Fitting a nanobody to a DUF2442 domain

How does a binder cover a greasy surface that has charges scattered through it? That is the problem posed by this site on a DUF2442 domain-containing protein from unclassified Candidatus Hydrogenedentes. Burying nonpolar side chains is generally favorable, but taking water away from their charged neighbors is costly unless they find new partners.

The target sequence is: MIRIVEAKAHDDYTVSLVFEDGVQGVVDLSHLKDKGLFHAWSDKTFFLSLQLGGDGALRWGEDIEICPDALYLRVTGKTPEDLFSIPIPETTHA

The starting nanobody is: QVQLVESGGGLVQSGDSLRLSCTASGRTFGIDMTGWYRQAPGKRRELVADILKNGLTRYADSVKGRFTISRDNTKDTVYLQMNSLKPEDTAVYYCNAVDFELLLSYWGKGTQVTVSS

Predicted complex (target, then binder):
């Protein structure tokens, strides 16, 4: 799993991300807010309370955990097969 | 909701083999990736192996050649065959499932693997 090392939620339901390999991007999560567990994001204060775990995953409260690999695919436009089929970038790149 | 139940952990000696099983229940048709992670005391949870719905696999360098992940689609079950076990493999092993559409990650409660020298 590629780890997220920085994350910040914004009022427009976007999240700014930095991954451990240096990839950066902004992901729009607004399409999820009315689906299942994500209904809790209707409270924008709750959405803004995003926490980055020590394992590099994003969490809201106890029930919502978003996979860092899934976010990486959204930021980079890669497919799951691309993630598995190519060498993992070295974290020591400058 | 998806529930994951691990089994097959235990105490073994260096050089032994174990097979872990992870059975998924609930809304399992949306799962795109299933994998195994492990956590030793005082360490971060680390990837061991993943498998995609189409059967493509990924392994941590530390387990390549020794561990094999596989899936039985008829049983909603993913296996981790662990061969040539070392004391360094001692950890709680967790099953993880990911739905790429919803971005959600689900975890099992874990199963202990202890490898004595």
């Amino acid at each position: 799993m590629i780890r997220i090392v920085e994350a910040k939620a914004h009022d427009d339901y976007t999240v700014s991300l930095v991954f451990e390999d240096g990839v950066q991007g902004v992901v729009d999560l607004s399409h999820l807010k009315d689906k299942g567990l994500f209904h809790a994001w209707s409270d924008k204060t709750f959405f803004l309370s995003l926490q980055l775990g020590g394992d590099g995953a994003l969490r809201w409260g106890e029930d919502i955990e978003i996979c860092p690999d899934a976010l990486y695919l959204r930021v980079t436009g890669k497919t799951p097969e691309d993630l598995f089929s190519i060498p993992i970038p070295e974290t020591t790149h400058a | 909701q998806v529930q994951l139940v691990e089994s097959g952990g235990g105490l073994v000696q260096s050089g032994d083999s174990l097979r872990l099983s992870c059975t998924a229940s609930g809304r399992t048709f949306g799962i795109d990736m299933t994998g195994w992670y492990r956590q030793a005391p005082g360490k971060r949870r680390e990837l061991v192996a993943d498998i995609l719905k189409n059967g493509l696999t990924r392994y941590a360098d530390s387990v390549k050649g020794r561990f094999t992940i596989s899936r039985d689609n008829t049983k909603d079950t993913v296996y981790l065959q662990m061969n040539s076990l070392k004391p360094e493999d001692t950890a709680v092993y967790y099953c993880n499932a990911v739905d790429f559409e919803l971005l959600l990650s689900y975890w099992g409660k874990g199963t202990q693997v202890t490898v004595s020298s």

All structures and binding changes here are computed predictions, and none has been checked by experiment. Numbering runs sequentially along each chain and follows no antibody scheme.

Of the nanobody's three binding loops, CDR1 and CDR2 start out around target Phe84, while CDR3 runs along the target strand at Glu65 and the helix carrying Ala70 and Arg74. Each round makes replacements in the parent, the best design so far.

Problem: What happens when CDR2's Arg58 changes to Tyr?

Solution: The variant is predicted to bind worse. Arginine forms a salt bridge with target Asp69 and lies against Phe84 and Ile88. Tyrosine keeps only the Phe84 contact, suggesting that arginine's charge or reach matters.

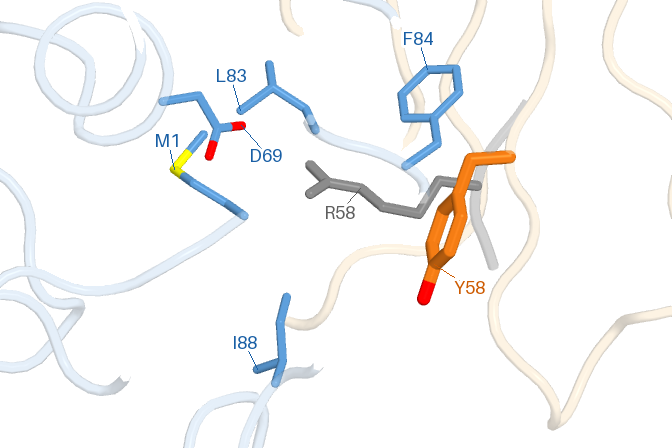
Arg58 to Tyr near target Asp69, Phe84 and Ile88, with the old side chain gray, the new one orange and target residues blue. Throughout, dashed lines are the polar contacts of just the one model drawn; the text goes by what most predictions agree on, which may be fewer bonds.

Problem: How does Leu56 to Ile, also in CDR2, fare?

Solution: Predicted binding is about the same, and the parent stays. Leucine touches target Glu81 and Phe84, whereas isoleucine reaches only Glu81. This particular contact with Phe84 seems dispensable.

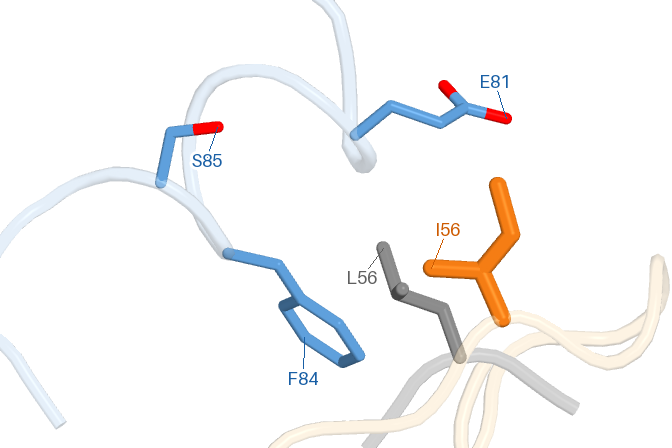
Leu56 to Ile beside target Glu81 and Phe84.

Problem: What about Ile51 to Leu and Thr57 to Ala in CDR2, with Leu103 to Asn in CDR3?

Solution: This combination is predicted to bind worse. Both CDR2 positions only graze the target, before and after. Asn103 keeps the backbone hydrogen bond to target Cys67 but trades target Leu32 for Leu71, and binder Phe100 loses its backbone bond to target Arg74. A polar amide probably suits this largely nonpolar pocket poorly, though the round does not isolate it.

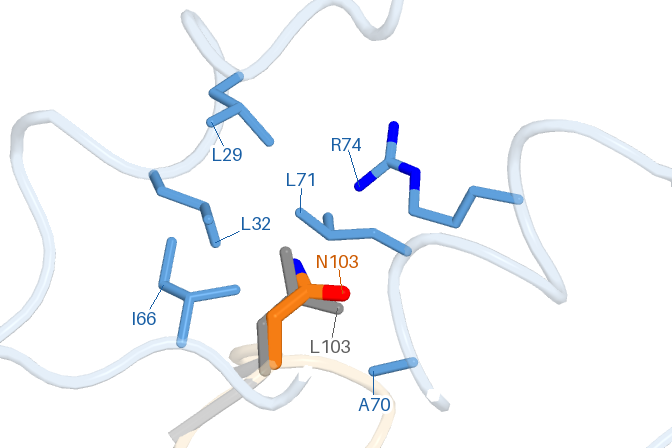
Leu103 to Asn among target Leu32, Ile66, Ala70, Leu71 and Arg74.

Problem: What follows from Leu52 to Phe in CDR2, plus Val98 to Gly and Phe100 to Arg in CDR3?

Solution: The design is predicted to bind far worse. In the parent, Leu52 meets target Pro80, Glu81 and Phe84, Val98 meets target Cys67, and Phe100 covers target Ala70, Leu73 and Pro80. The variant cannot be placed reliably on the target, so there are no new contacts to explain the result.

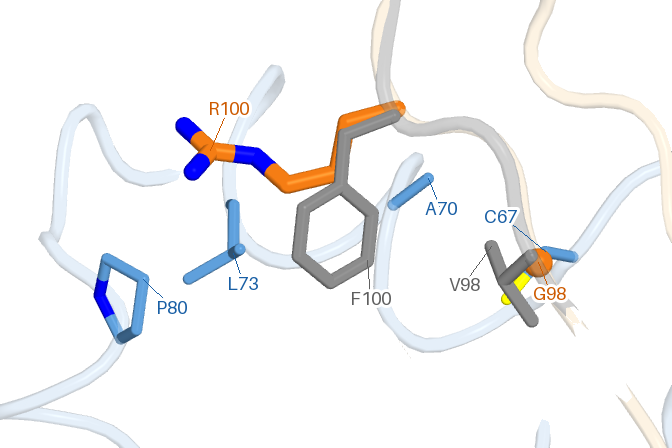
Phe100 to Arg and Val98 to Gly, with target Cys67, Ala70, Leu73 and Pro80.

Problem: How do Asn54 to Gly and Thr57 to Ser in CDR2 combine with Leu102 to Pro in CDR3?

Solution: The result is predicted to bind worse. Gly54 gives up a hydrogen bond to target Glu81. Pro102 settles against target Phe38, and binder Glu101 gains salt bridges to target Lys35 and Arg74, but CDR3's backbone loses bonds to target Cys67 and Arg74. Proline's rigidity may be distorting the loop.

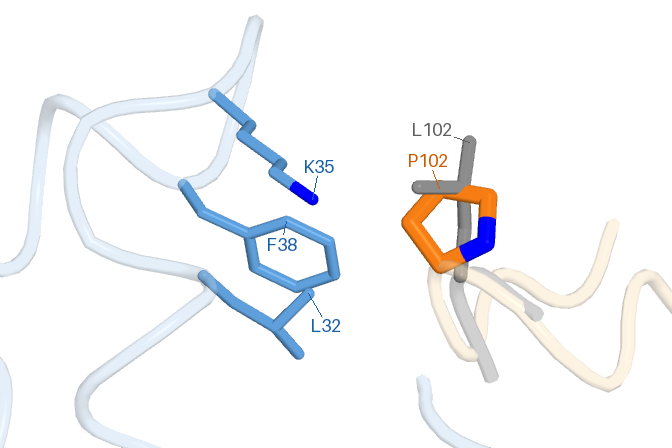
Leu102 to Pro near target Leu32, Lys35 and Phe38.

Problem: What does Ser105 to Ile do in CDR3?

Solution: It is predicted to bind better and becomes the parent. Isoleucine retains serine's contacts with target Glu65 and Cys67, including the backbone bond to Glu65, and also reaches target Met1. The added nonpolar contact is the likely benefit.

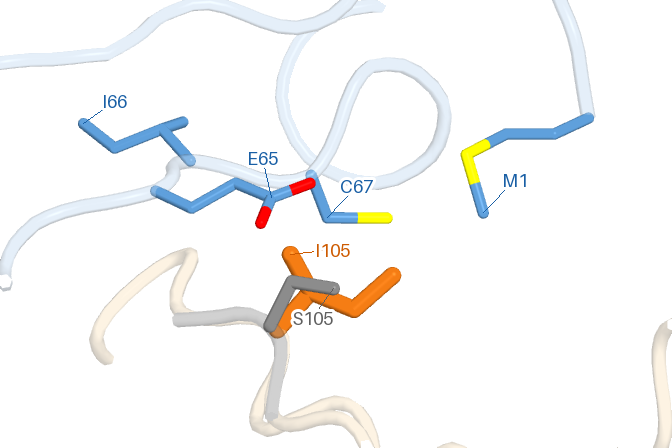
Ser105 to Ile beside target Met1, Glu65 and Cys67.

Problem: What if CDR2 takes Leu52 to Asp while CDR3 takes Phe100 to Leu and Leu102 to Val?

Solution: Predicted binding is far worse. Asp52 loses contact with target Pro80 and puts a negative charge near target Glu81. Leu100 keeps phenylalanine's partners and Val102 touches target Leu32, so repulsion from Asp52 is a plausible but unproven cause.

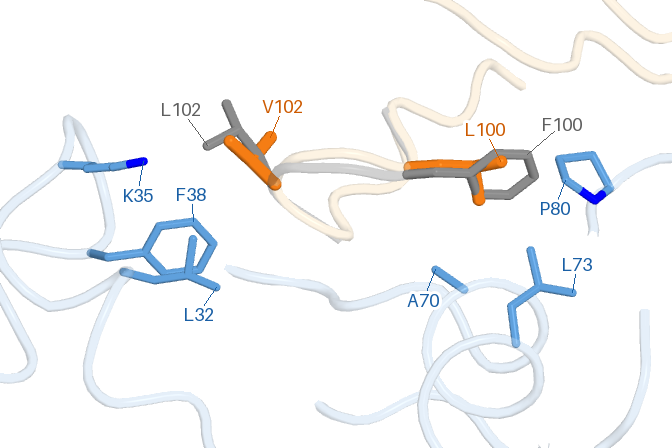
Phe100 to Leu and Leu102 to Val, with target Leu32, Ala70, Leu73 and Pro80.

Problem: Where do Leu52 to Phe and Leu56 to Asn in CDR2, with Ile105 to His in CDR3, lead?

Solution: This variant is predicted to bind far worse. Both CDR2 replacements lose touch with target Glu81, and binder Asn54 loses its hydrogen bond there. His105 still bonds to target Glu65, but no longer backbone to backbone. Either region could account for the drop.

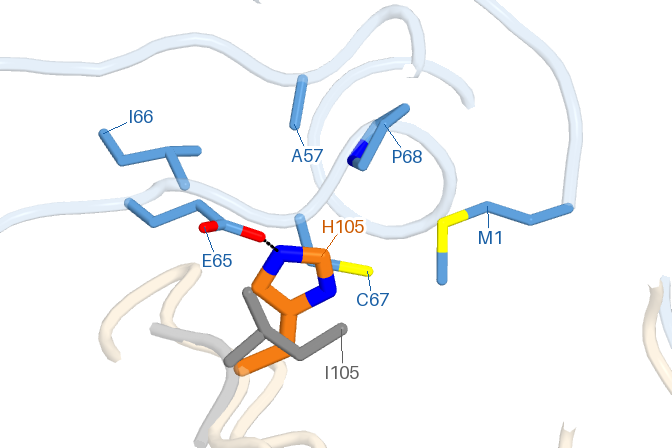
Ile105 to His near target Met1, Glu65 and Cys67.

Problem: How does CDR2 respond to Asn54 to Tyr, Leu56 to Arg and Thr57 to Met?

Solution: Modelled binding is essentially unchanged, so the parent stays. Tyr54 loses the hydrogen bond to target Glu81, Arg56 keeps target Phe84 but drops Glu81, and Met57 remains peripheral. These positions appear fairly tolerant.

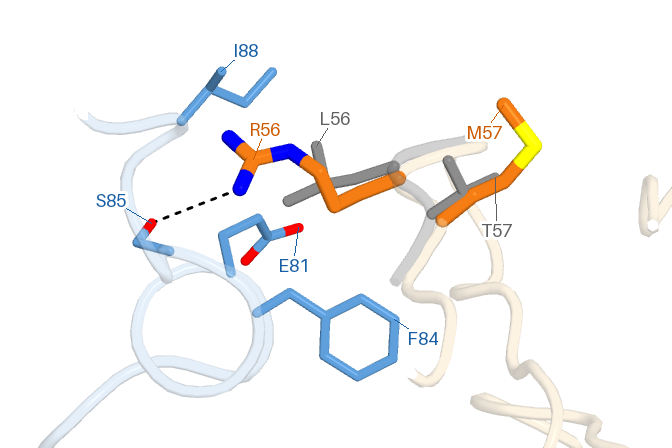
Leu56 to Arg and Thr57 to Met near target Glu81 and Phe84.

Problem: What comes of Asp50 to Glu and Ile51 to Lys in CDR2, with Phe100 to Trp in CDR3?

Solution: The design is predicted to bind better, and all three replacements carry forward. Trp100 keeps phenylalanine's contacts and extends to target Asp69. Glu50 still touches target Phe84 but sits near the like charge of Asp69, while Lys51 hardly meets the target. Binder Arg58 exchanges its salt bridge for a bond to the backbone of target Leu83. The larger ring may help, but the credit belongs to the set.

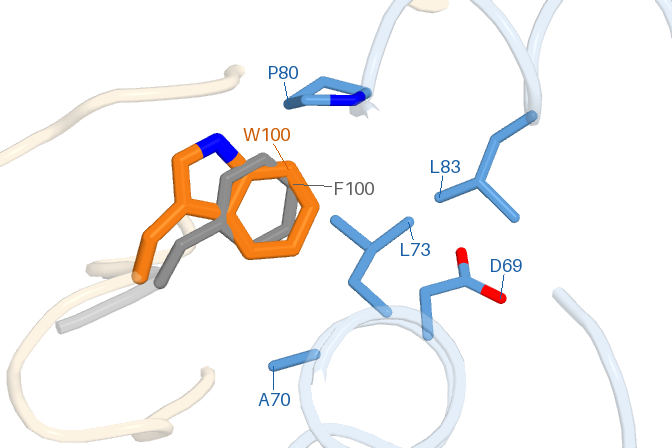
Phe100 to Trp against target Asp69, Ala70, Leu73 and Pro80.

Problem: What is the effect of Leu103 to Gln alone in CDR3?

Solution: With glutamine, the nanobody is predicted to bind worse. It gains a hydrogen bond to target Arg74 but loses leucine's contacts with target Leu32 and Ile66, and binder Trp100 loses its backbone bond to Arg74. As with asparagine, a polar group seems a poor substitute here.

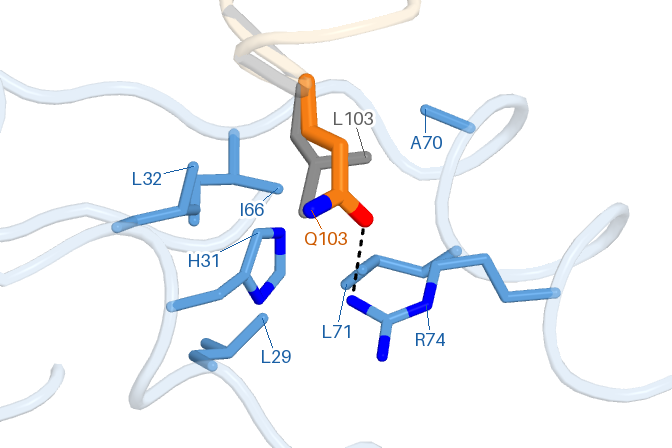
Leu103 to Gln among target Leu32, Ile66, Ala70 and Arg74.

Problem: How do Trp100 to Ile, Leu104 to Asn and Ile105 to Arg play out in CDR3?

Solution: Far worse binding is predicted. Ile100 loses target Asp69 and Ala70 and the bond to Arg74, while Asn104 largely lets go of target Phe38. Arg105 gains a salt bridge with target Asp69 but forfeits the backbone pairing with Glu65. The new charge pair apparently cannot offset these losses.

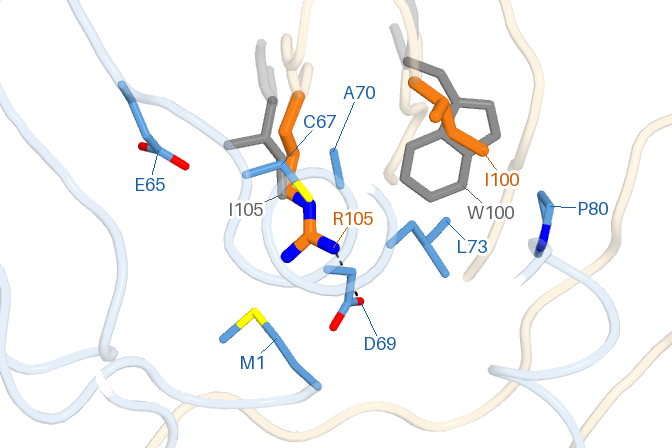
Trp100 to Ile and Ile105 to Arg, with target Glu65, Asp69, Ala70 and Pro80.

Problem: What does Arg58 to Ile bring to CDR2?

Solution: The variant is predicted to bind far worse. In this parent, arginine bonds to the backbone of target Leu83 and Ile86 and rests against Phe84 and Ile88. Isoleucine keeps only Phe84, as tyrosine did, again suggesting a need for arginine's long, flexible, hydrogen-bonding side chain.

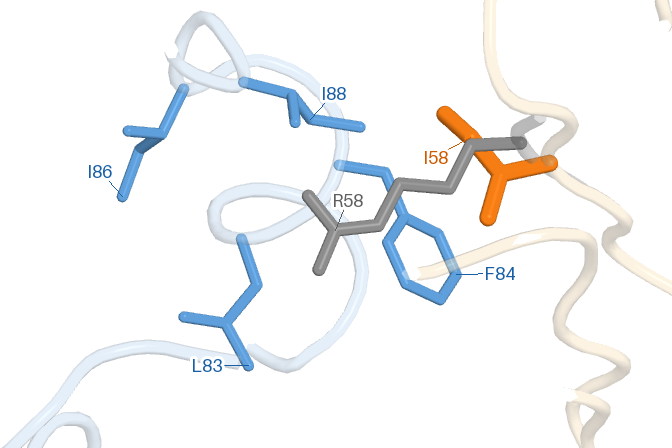
Arg58 to Ile beside target Leu83, Phe84, Ile86 and Ile88.

Problem: What about Arg58 to Met in CDR2, with Trp100 to Tyr and Ile105 to His in CDR3?

Solution: The combination is predicted to bind far worse. Met58 retains only target Phe84, Tyr100 loses target Asp69 and the bond to Arg74, and His105 retains only target Cys67. With losses at every replaced position, none can be singled out.

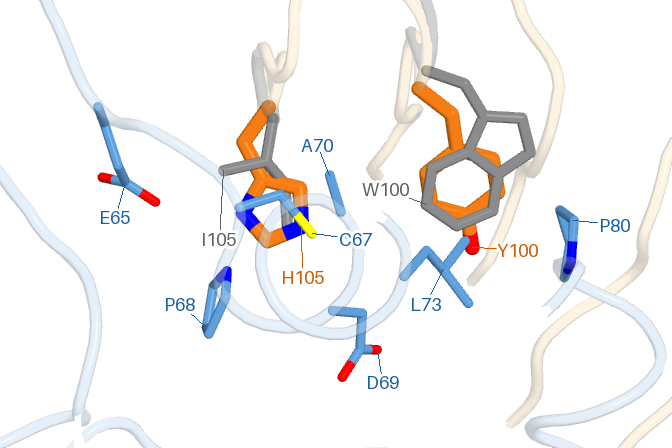
Trp100 to Tyr and Ile105 to His, with target Glu65, Cys67, Asp69 and Pro80.

Problem: How does Glu50 to Tyr fare in CDR2?

Solution: It is predicted to bind far worse. Tyrosine removes a like charge near target Asp69, keeps Phe84 and bonds to the backbone of Leu83, all seemingly favorable. However, binder Met33 loses target Phe84 and binder Leu52 loses target Glu81, so the bulky ring may displace its neighbors.

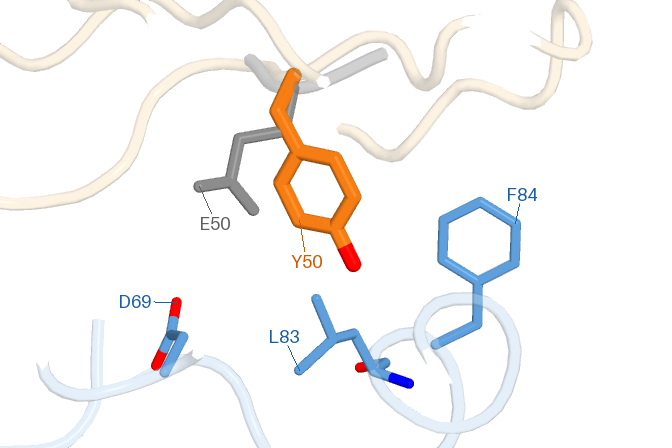
Glu50 to Tyr near target Asp69, Leu83 and Phe84.

Problem: What happens with Gly30 to Ser and Met33 to Arg in CDR1, plus Leu56 to Pro in CDR2?

Solution: This design is predicted to bind better and becomes the parent. Arg33 trades methionine's contact with target Phe84 for a salt bridge to target Asp69. Pro56 keeps leucine's partners and Ser30 makes no lasting contact, while hydrogen bonds to target Glu81 and Leu83 disappear elsewhere. Pairing the Asp69 charge is a reasonable explanation, although Arg33 is not tested alone.

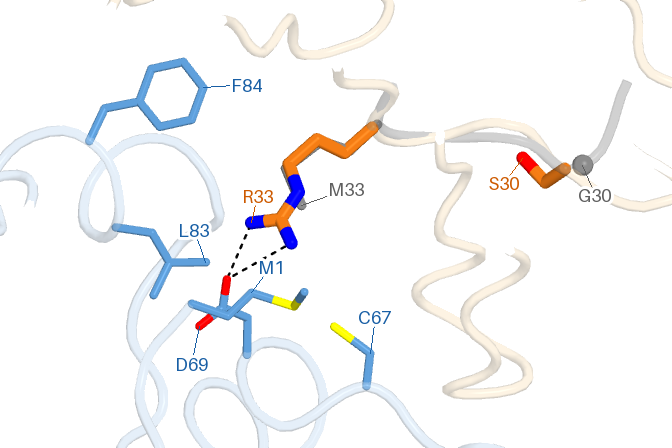
Met33 to Arg and Gly30 to Ser, with target Asp69 and Phe84.

Problem: What follows from Glu50 to Tyr and Pro56 to Ile in CDR2, with Leu103 to Phe in CDR3?

Solution: Binding is predicted to be far worse. Phe103 adds contacts with target Leu29, Ile66 and Leu71, but Ile56 loses target Phe84, and binder Arg33 sits less snugly against target Asp69. Tyr50 still touches Phe84, yet its earlier result makes it a suspect and leaves the effect of Phe103 unresolved.

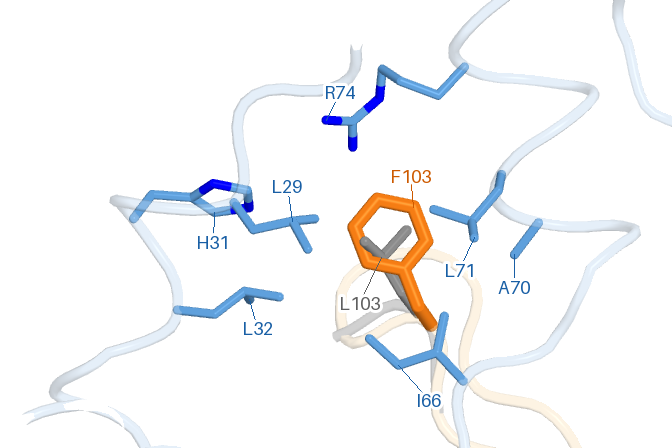
Leu103 to Phe among target Leu29, Leu32, Ile66 and Leu71.

Problem: How does Pro56 to Glu in CDR2 combine with Leu103 to Gly and Ile105 to Ala in CDR3?

Solution: The nanobody is predicted to bind far worse. Gly103 and Ala105 preserve their backbone bonds, but glycine loses target Leu32, Ala70 and Arg74, and alanine falls short of target Met1. Glu56 brings a like charge near target Glu81. Lost burial and repulsion may both contribute.

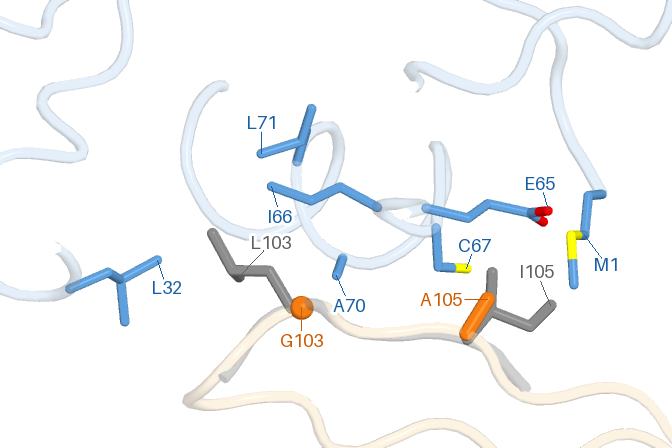
Leu103 to Gly and Ile105 to Ala, with target Met1, Leu32, Glu65 and Cys67.

The best design overall carries Gly30 to Ser, Met33 to Arg, Asp50 to Glu, Ile51 to Lys, Leu56 to Pro, Phe100 to Trp and Ser105 to Ile. It is predicted to bind far better than the start, with a confidently modelled interface.

Its sequence is: QVQLVESGGGLVQSGDSLRLSCTASGRTFSIDRTGWYRQAPGKRRELVAEKLKNGPTRYADSVKGRFTISRDNTKDTVYLQMNSLKPEDTAVYYCNAVDWELLLIYWGKGTQVTVSS

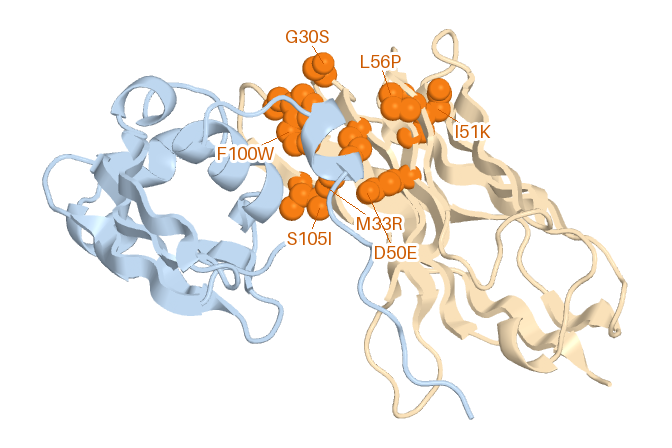
The final complex, with the target pale blue, the binder pale orange and side chains that differ from the start as orange spheres.

The predictions favor a CDR3 that pairs its backbone with target Glu65 and Cys67 and surrounds those bonds with nonpolar side chains. That means Leu103 in the pocket by target Leu32, Ile105 reaching target Met1, and probably a large ring such as Trp100 over target Ala70, Leu73 and Pro80. In the other loops, they favor Leu52 against target Pro80 and Phe84, Arg58 reaching the target backbone at Ile86, and probably Arg33 opposite target Asp69.

Binder positions 54, 56 and 57 seem to allow more variety. The predictions argue against replacing Arg58, putting tyrosine at binder position 50, or leaving position 103 polar or without a side chain. More tentatively, they also disfavor acidic side chains facing target Glu81.